# Design review of a nanobody against a bacterial nucleotidyl transferase domain protein

Target, a bacterial polymerase nucleotidyl transferase domain-containing protein: MKVNGTLAISDGALEAFCRKWKIQEFALFGSVLRDDFGPDSDVDVLVSFQPGAEWDLFDVVDMQNELATVFGRKVDLFDRGAVEQSRNPFRRRGILRNARVVYARG

Starting binder, a nanobody (VHH): QVQLVESGGGLVQPGGSLRLSCAASRSLASIDVVGWYRQAPGKERESVASHTIGRSIRYADSVKGRFTISRDNAKNTVYLQMNSLKPEDTAVYYCTTLIFGSLKISWGQGTQVTVSS

Computed backbone of the complex, before any changes:
Amino acid sequence: MKVNGTLAISDGALEAFCRKWKIQEFALFGSVLRDDFGPDSDVDVLVSFQPGAEWDLFDVVDMQNELATVFGRKVDLFDRGAVEQSRNPFRRRGILRNARVVYARG
Amino acid sequence: QVQLVESGGGLVQPGGSLRLSCAASRSLASIDVVGWYRQAPGKERESVASHTIGRSIRYADSVKGRFTISRDNAKNTVYLQMNSLKPEDTAVYYCTTLIFGSLKISWGQGTQVTVSS
Repeated sequence: MKVNGTLAISDGALEAFCRKWKIQEFALFGSVLRDDFGPDSDVDVLVSFQPGAEWDLFDVVDMQNELATVFGRKVDLFDRGAVEQSRNPFRRRGILRNARVVYARG
Repeated sequence: QVQLVESGGGLVQPGGSLRLSCAASRSLASIDVVGWYRQAPGKERESVASHTIGRSIRYADSVKGRFTISRDNAKNTVYLQMNSLKPEDTAVYYCTTLIFGSLKISWGQGTQVTVSS
């Protein structure tokens, strides 16, 4: 799929990643969705996990490394559940209003 | 987010010991997971140890029984005690932290450990 004017990713690679890591929903947010996305910009992603998924530091590092291959650049992961429960309304609103879902488990 | 600075690396003979330290720029009490990774020349970076606060500690199989991760919240410091060192332990060691809400991992600059006769 084409993410923005300069970035495209494999639908198959994204789907394989989401199935492997028990992703319920995968969304993009931040500069990757705006005109100010540049060569040094990280890709910000918002994920929710299926019930019962429990991941530790080693798993999160593996996810980020695999996503860096999928997107061809550094990816910052955010947990949707934790963002929704955040008491920082600017962070919560800024992320959730601008998120674009690109994978959802059917 | 969290700046991390490692120290305590150096040259040591096989069978020796070293203790690595990692100073964090914010309180460790606000950090959910601390850990260590290492990267040997020509190899991919690999996991060494992790400690989720209030939960179990996980070690790579190659270091179990020889390495111990710990944290001192009063000194805002994470440690890696390395005993019975082997030439295969030669690597740059990186301190890591994770905060579950962001899932963002912070990395230190690394400290060199060389195990050589």

The site centred on a target helix bearing the hydrophobic Leu57, Phe58, Val60 and Val61, with the acidic Glu54 and Asp56 in the preceding loop. The nanobody met this helix with its CDR loops and framework residues Tyr37, Ser47 and Trp107, while CDR3 also reached the target strand at Leu77, Phe78 and Asp79.

Numbering runs sequentially along each chain and follows no antibody scheme. All structures and binding effects described here came from computational prediction, and none was measured in a laboratory. Each mutant was compared with the parent sequence, meaning the best design up to that point.

## 1. Val33Ser

Val33, in CDR1, rested against target Leu57. Its replacement by serine was predicted to strengthen binding, and the mutant became the parent sequence. Serine kept the same contact, so the smaller, more polar side chain may simply have fitted better at the start of the helix.

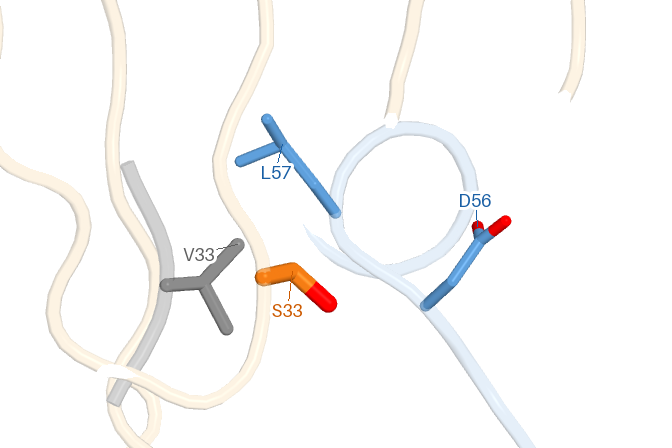
Val33Ser is shown near target Asp56 and Leu57, with the old side chain gray, the new one orange and target residues blue. In every panel, a dashed line is a polar contact in that particular model; the text goes by what most predictions agree on, which may be fewer bonds.

## 2. Leu103Ile + Ile105Met

In CDR3, Leu103 touched target Phe49, Val60 and Leu77 through Asp79, while Ile105 lay against target Leu57, Val60 and Val61. Predicted binding was weaker, and the pair was dropped. Ile103 no longer reached target Phe49, and Met105 lost target Val60. Both remained hydrophobic, which suggests that shape mattered at one or both positions.

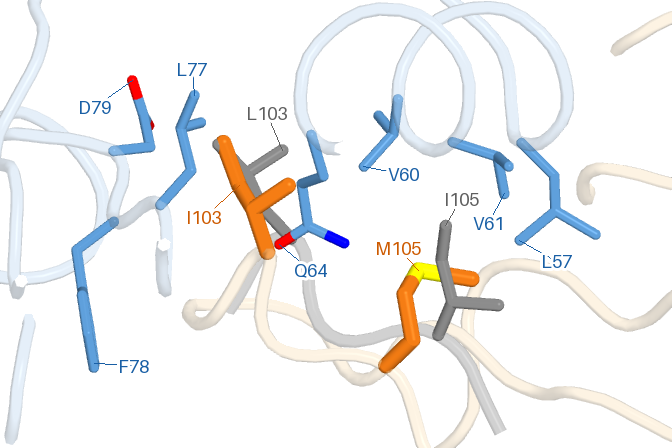
Leu103Ile + Ile105Met is shown with target Leu57, Val60, Val61, Gln64 and Leu77 through Asp79.

## 3. Gly35Trp

Gly35 of CDR1 only grazed target Leu57. The mutant was predicted to bind worse and was not kept. Tryptophan contacted target Trp55, Asp56 and Leu57, but the nanobody sat differently, probably because the original arrangement had no room for the ring.

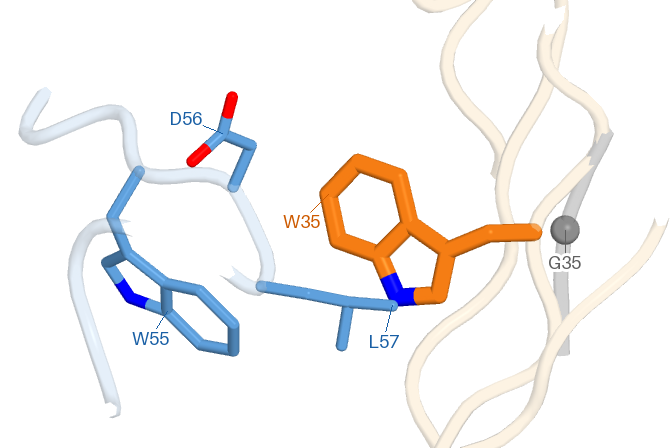
Gly35Trp appears beside target Trp55, Asp56 and Leu57, with the old binder overlaid on the new pose.

## 4. Ser50Glu + Gly101Asn

Ser50 in CDR2 touched target Phe58, and Gly101 in CDR3 brushed target Asp79 and Ala82. Predicted binding hardly changed, so the parent sequence stayed. Glu50 hydrogen-bonded to the backbone of target Leu57 and Phe58, and Asn101 met target Ala82. These gains may have been offset, since Glu50 sat near the like charge of target Asp56 and binder Tyr37 and Arg58 lost contacts.

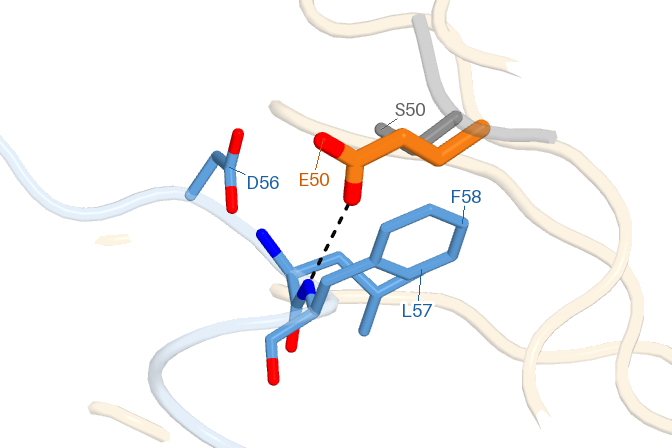
Ser50Glu is shown with target Asp56, Leu57 and Phe58.

## 5. Thr96Glu + Phe100Tyr

Within CDR3, Thr96 lay against target Leu57, and Phe100 just reached target Trp55. Predicted binding was far weaker, and the mutant was discarded. No reliable complex emerged, so there were no new contacts to inspect. A charge forced against the target's leucine is a plausible cause, although the replacements were not separated.

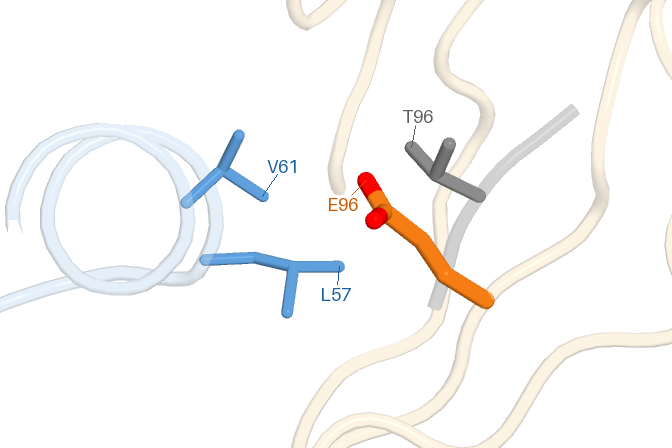
Thr96Glu is shown with target Leu57 and Val61.

## 6. Ser33Val + Lys104Leu

Ser33 contacted target Leu57, and Lys104 in CDR3 leaned on target Phe78. The mutant was inferior by the score and was set aside. Both new side chains kept those partners, so the contacts offered no explanation. Undoing the first replacement could have been enough, which left the effect of Leu104 unknown.

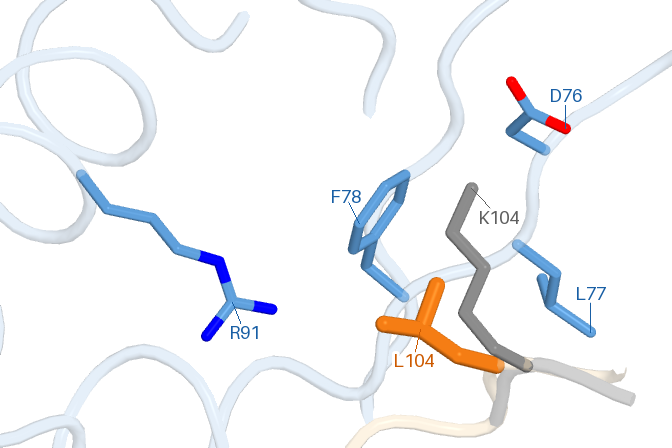
Lys104Leu appears among target Asp76, Leu77, Phe78 and Arg91.

## 7. Val34Leu

Val34 in CDR1 made only marginal contact with target Leu57. The replacement was predicted to be harmless but brought no gain and was not adopted. Leucine remained just as peripheral, which probably explains the result, even though binder Ser33 gained a hydrogen bond to the backbone of target Leu57.

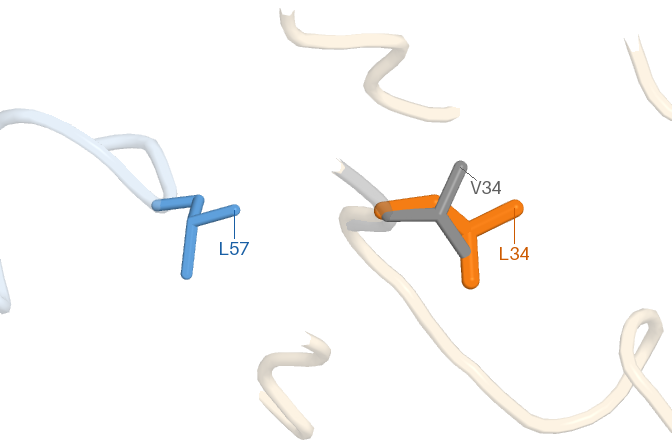
Val34Leu is shown beside target Leu57.

## 8. Arg58Leu

Arg58 in CDR2 lay on target Asp56 and Phe58 and formed salt bridges with target Asp56 and Asp59. The mutant was predicted to bind about as well as the parent sequence, which was retained. Leucine kept only the contact with target Phe58, and binder Tyr37 lost target Leu57. The salt bridges apparently added little, as is common for charge pairs open to water.

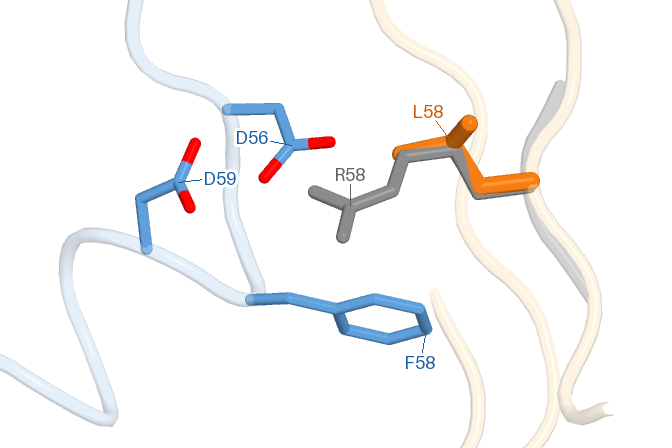
Arg58Leu is shown with target Asp56, Phe58 and Asp59.

## 9. Leu98Phe + Lys104Arg

Leu98 in CDR3 touched target Leu57 and Val60, while Lys104 touched target Phe78. Predicted binding stayed level, and neither replacement went forward. Phe98 additionally reached target Asp56, and Arg104 exchanged its packing for a salt bridge with target Asp76. Binder Thr52 and Arg55 gained contacts, whereas Ile105 lost target Leu57. The gains and losses may have cancelled.

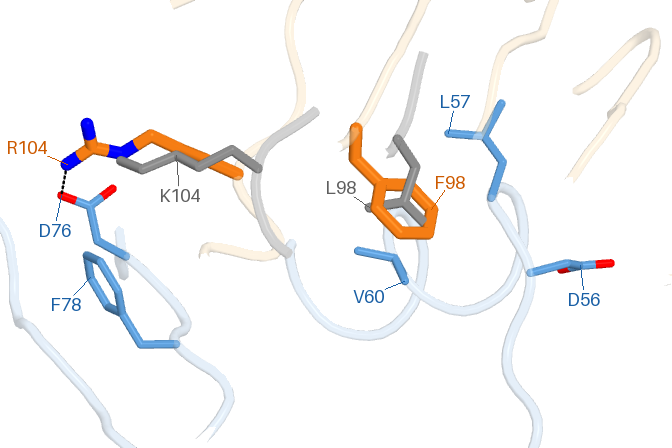
Leu98Phe + Lys104Arg appears with target Asp56, Leu57, Val60, Asp76 and Phe78.

## 10. Ser33Glu

Ser33 sat against target Leu57. Glutamate here was predicted to be harmful, so serine stayed. The new side chain hydrogen-bonded to the backbone of target Leu57 but brought negative charge close to target Asp56. Binder Tyr37 also lost target Leu57, and Arg58 lost its salt bridge to target Asp59. Repulsion and crowding probably outweighed the new bond.

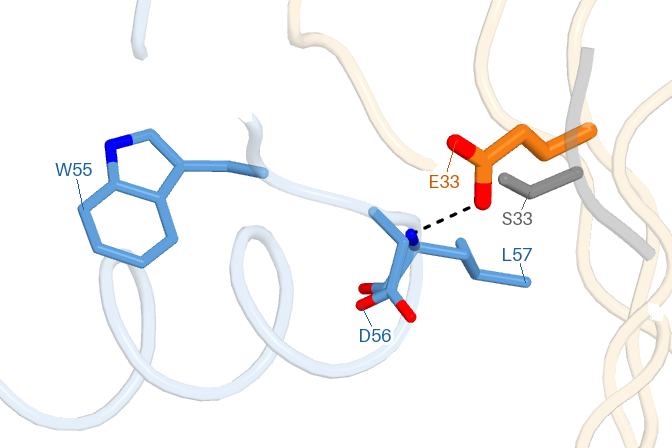
Ser33Glu is shown with target Trp55, Asp56 and Leu57.

## 11. Gly35Ile

Gly35 lay at the edge of contact with target Leu57. Isoleucine was predicted to weaken binding greatly and was rejected. The nanobody could not be placed with confidence. Together with the tryptophan result, this suggests that glycine left space that the target helix needed.

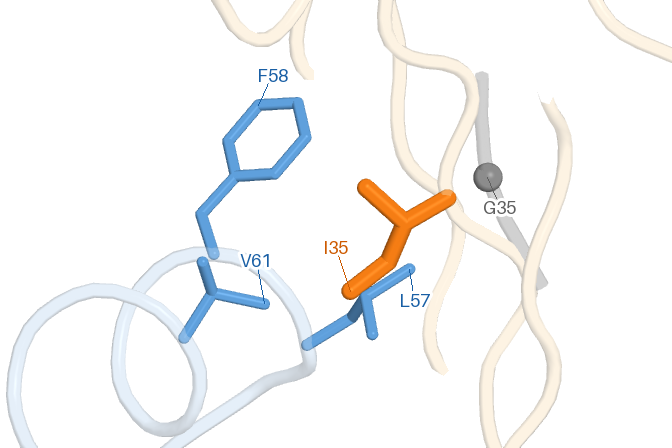
Gly35Ile is overlaid on the parent's pose beside target Leu57, Phe58 and Val61.

## 12. Leu28Ile + Ser33Val

In CDR1, Leu28 had no consistent partner on the target, while Ser33 touched target Leu57. This mutant was predicted to bind worse and was dropped. Ile28 likewise found no steady contact, and Val33 still met target Leu57. Valine was the likelier cause, having already compared poorly with serine on its own.

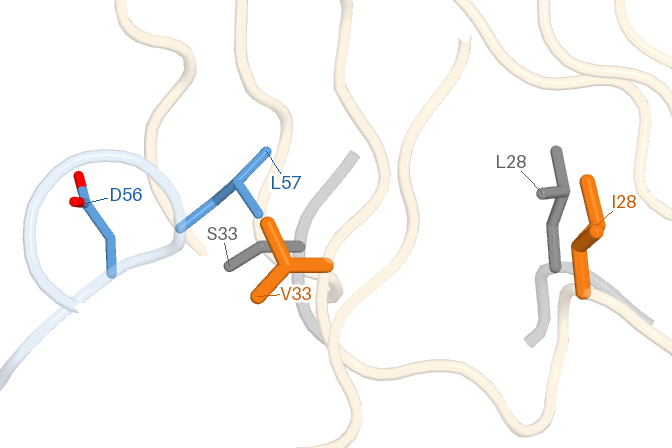
Leu28Ile + Ser33Val is shown with target Asp56 and Leu57.

## 13. Thr96Tyr

Thr96 bordered target Leu57. By the score the mutant was far inferior, and threonine remained. No dependable binding arrangement was found. Both mutants with a larger residue at binder position 96 had now fared very badly, consistent with tight space around the target's leucine.

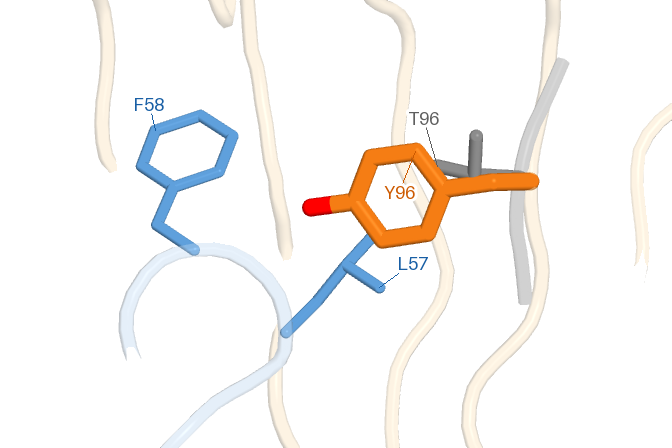
Thr96Tyr is superimposed on the parent's pose near target Leu57 and Phe58.

## 14. Ser33Asn + Arg58Val

Ser33 met target Leu57, and Arg58 engaged target Asp56, Phe58 and Asp59. The pair was predicted to weaken binding and was not kept. Asn33 only skimmed target Asp56 and Leu57, Val58 retained just target Phe58, and binder Tyr37 lost target Leu57. Because Arg58Leu had caused similar losses without penalty, suspicion fell on Asn33, though neither replacement was tested alone.

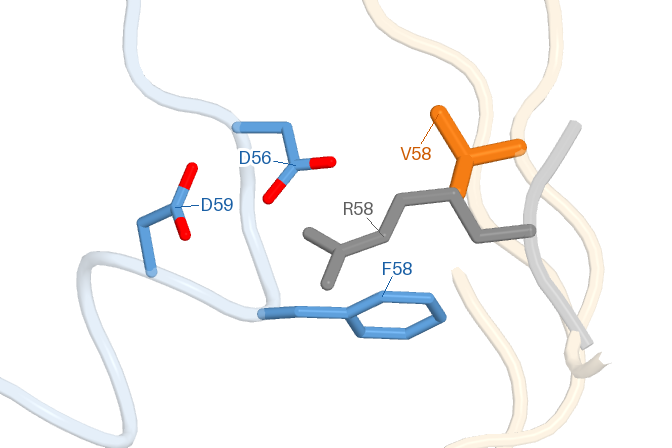
Arg58Val is shown with target Asp56, Phe58 and Asp59.

## 15. Ser50Tyr

Ser50 lay against the ring of target Phe58. With tyrosine, predicted binding was much weaker, and the parent sequence stood. The modelled complex was too uncertain to interpret. Flexible glutamate had been tolerated here in a double mutant, so the rigid bulk of the ring was the likely problem.

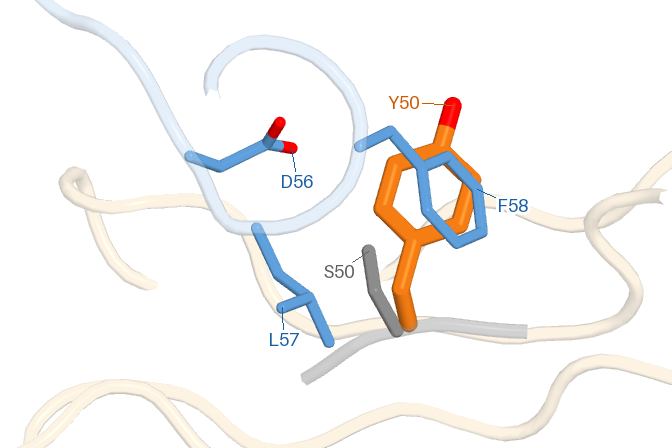
Ser50Tyr is overlaid on the parent's pose with target Asp56, Leu57 and Phe58.

## 16. Lys104Glu + Ile105Thr

Lys104 rested on target Phe78, and Ile105 on target Leu57, Val60 and Val61. The replacements were predicted to be roughly neutral and were not carried forward. Glu104 merely brushed target Gln64 and Leu77, while Thr105 gave up the hydrophobic packing and hydrogen-bonded to target Gln64. That bond may have compensated for the loss.

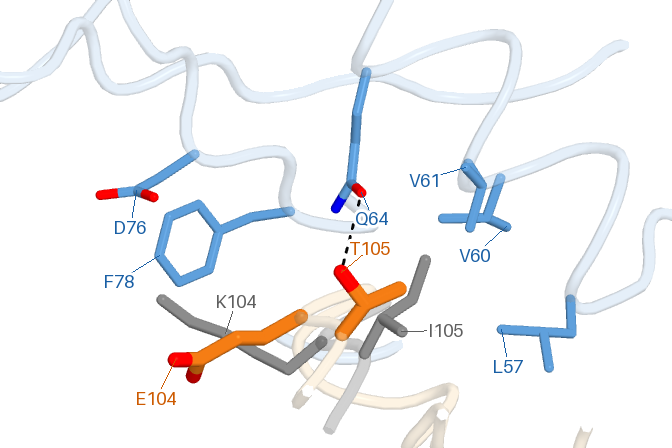
Lys104Glu + Ile105Thr appears with target Leu57, Val60, Val61, Gln64, Asp76 and Phe78.

## 17. Gly101Tyr + Ser102Thr

Both CDR3 residues made only light contact, Gly101 with target Asp79 and Ala82, and Ser102 with target Leu77 and Phe78. The mutant was predicted to bind better and became the parent sequence. Tyr101 lay across target Gly81, Ala82 and Gln85 and hydrogen-bonded to that glycine's backbone. Thr102 stayed peripheral, and binder Phe100 settled against target Trp55. The contacts point to tyrosine extending the interface onto another helix, but threonine could also have helped by shaping the loop.

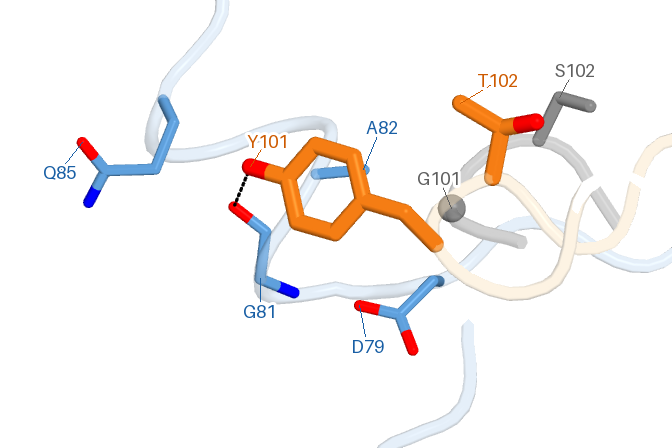
Gly101Tyr + Ser102Thr is shown with target Asp79, Gly81, Ala82 and Gln85.

## 18. Arg55Leu

Arg55 in CDR2 lay along target Glu54 and formed a salt bridge with it. Predicted binding was essentially unchanged, and arginine was retained. Leucine preserved the contact without the charge pairing, suggesting that this salt bridge too was dispensable.

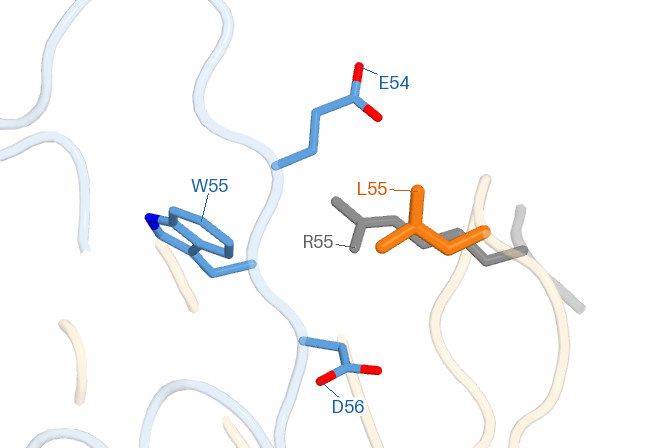
Arg55Leu is shown with target Glu54, Trp55 and Asp56.

## 19. Leu98Ala + Phe100Leu

Leu98 now touched target Asp56, Leu57 and Val60, and Phe100 touched target Trp55. Predicted binding was stronger, making this mutant the parent sequence. Ala98 kept only target Leu57, Leu100 met target Trp55 and Asp56, and binder Ile105 lost target Leu57. The contacts alone did not explain the gain. Smaller side chains may have let CDR3 settle more easily, but neither replacement could be credited separately.

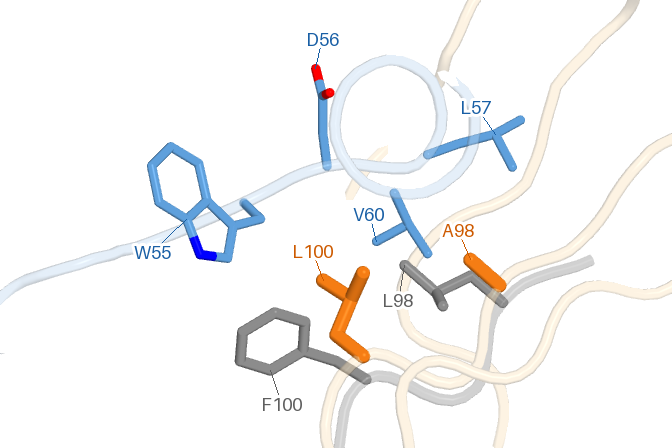
Leu98Ala + Phe100Leu appears with target Trp55, Asp56, Leu57 and Val60.

## The final design and what the target favors

The best design was mutant 19: QVQLVESGGGLVQPGGSLRLSCAASRSLASIDSVGWYRQAPGKERESVASHTIGRSIRYADSVKGRFTISRDNAKNTVYLQMNSLKPEDTAVYYCTTAILYTLKISWGQGTQVTVSS

It carried Val33Ser + Leu98Ala + Phe100Leu + Gly101Tyr + Ser102Thr and was predicted to bind far better than the starting nanobody, with a confidently modelled interface.

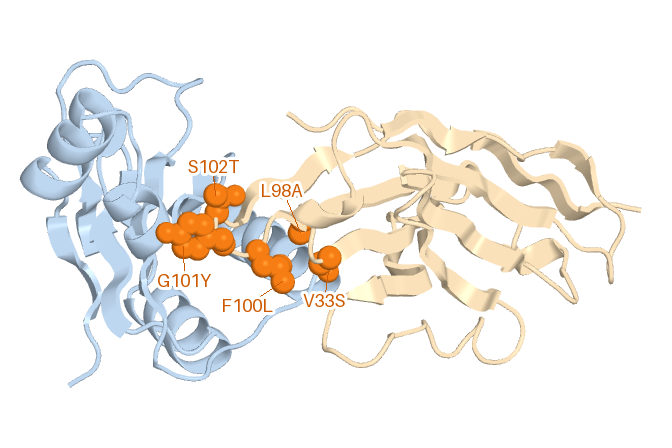
The final complex is shown with the target pale blue, the binder pale orange and the side chains that differ from the start as orange spheres.

The predictions favor a binder that leaves room for target Leu57 and Phe58. That means small residues at binder Ser33, Gly35, Ser50 and Thr96, with framework Tyr37, Ser47 and Trp107, which were never varied, covering the helix. In the final model Ser33 also hydrogen-bonded to the backbone of target Leu57.

In CDR3, they favor Ala98 paired with Leu100 near target Trp55 through Leu57, and Tyr101 paired with Thr102, which brings an aromatic ring and a hydrogen bond to the helix around target Gly81. Binder Leu103 is worth keeping for its reach to target Phe49, Val60 and Leu77. Ile105 covers target Val60 and Val61, although threonine was tolerated there alongside Glu104. The positive charges at binder positions 55, 58 and 104 each appeared optional.

The predictions argue most strongly against bulky side chains at binder positions 35, 50 and 96. They also disfavor anything tried at position 33 that was larger than serine, and they call for caution with acidic residues near target Asp56, where added hydrogen bonds brought no net gain.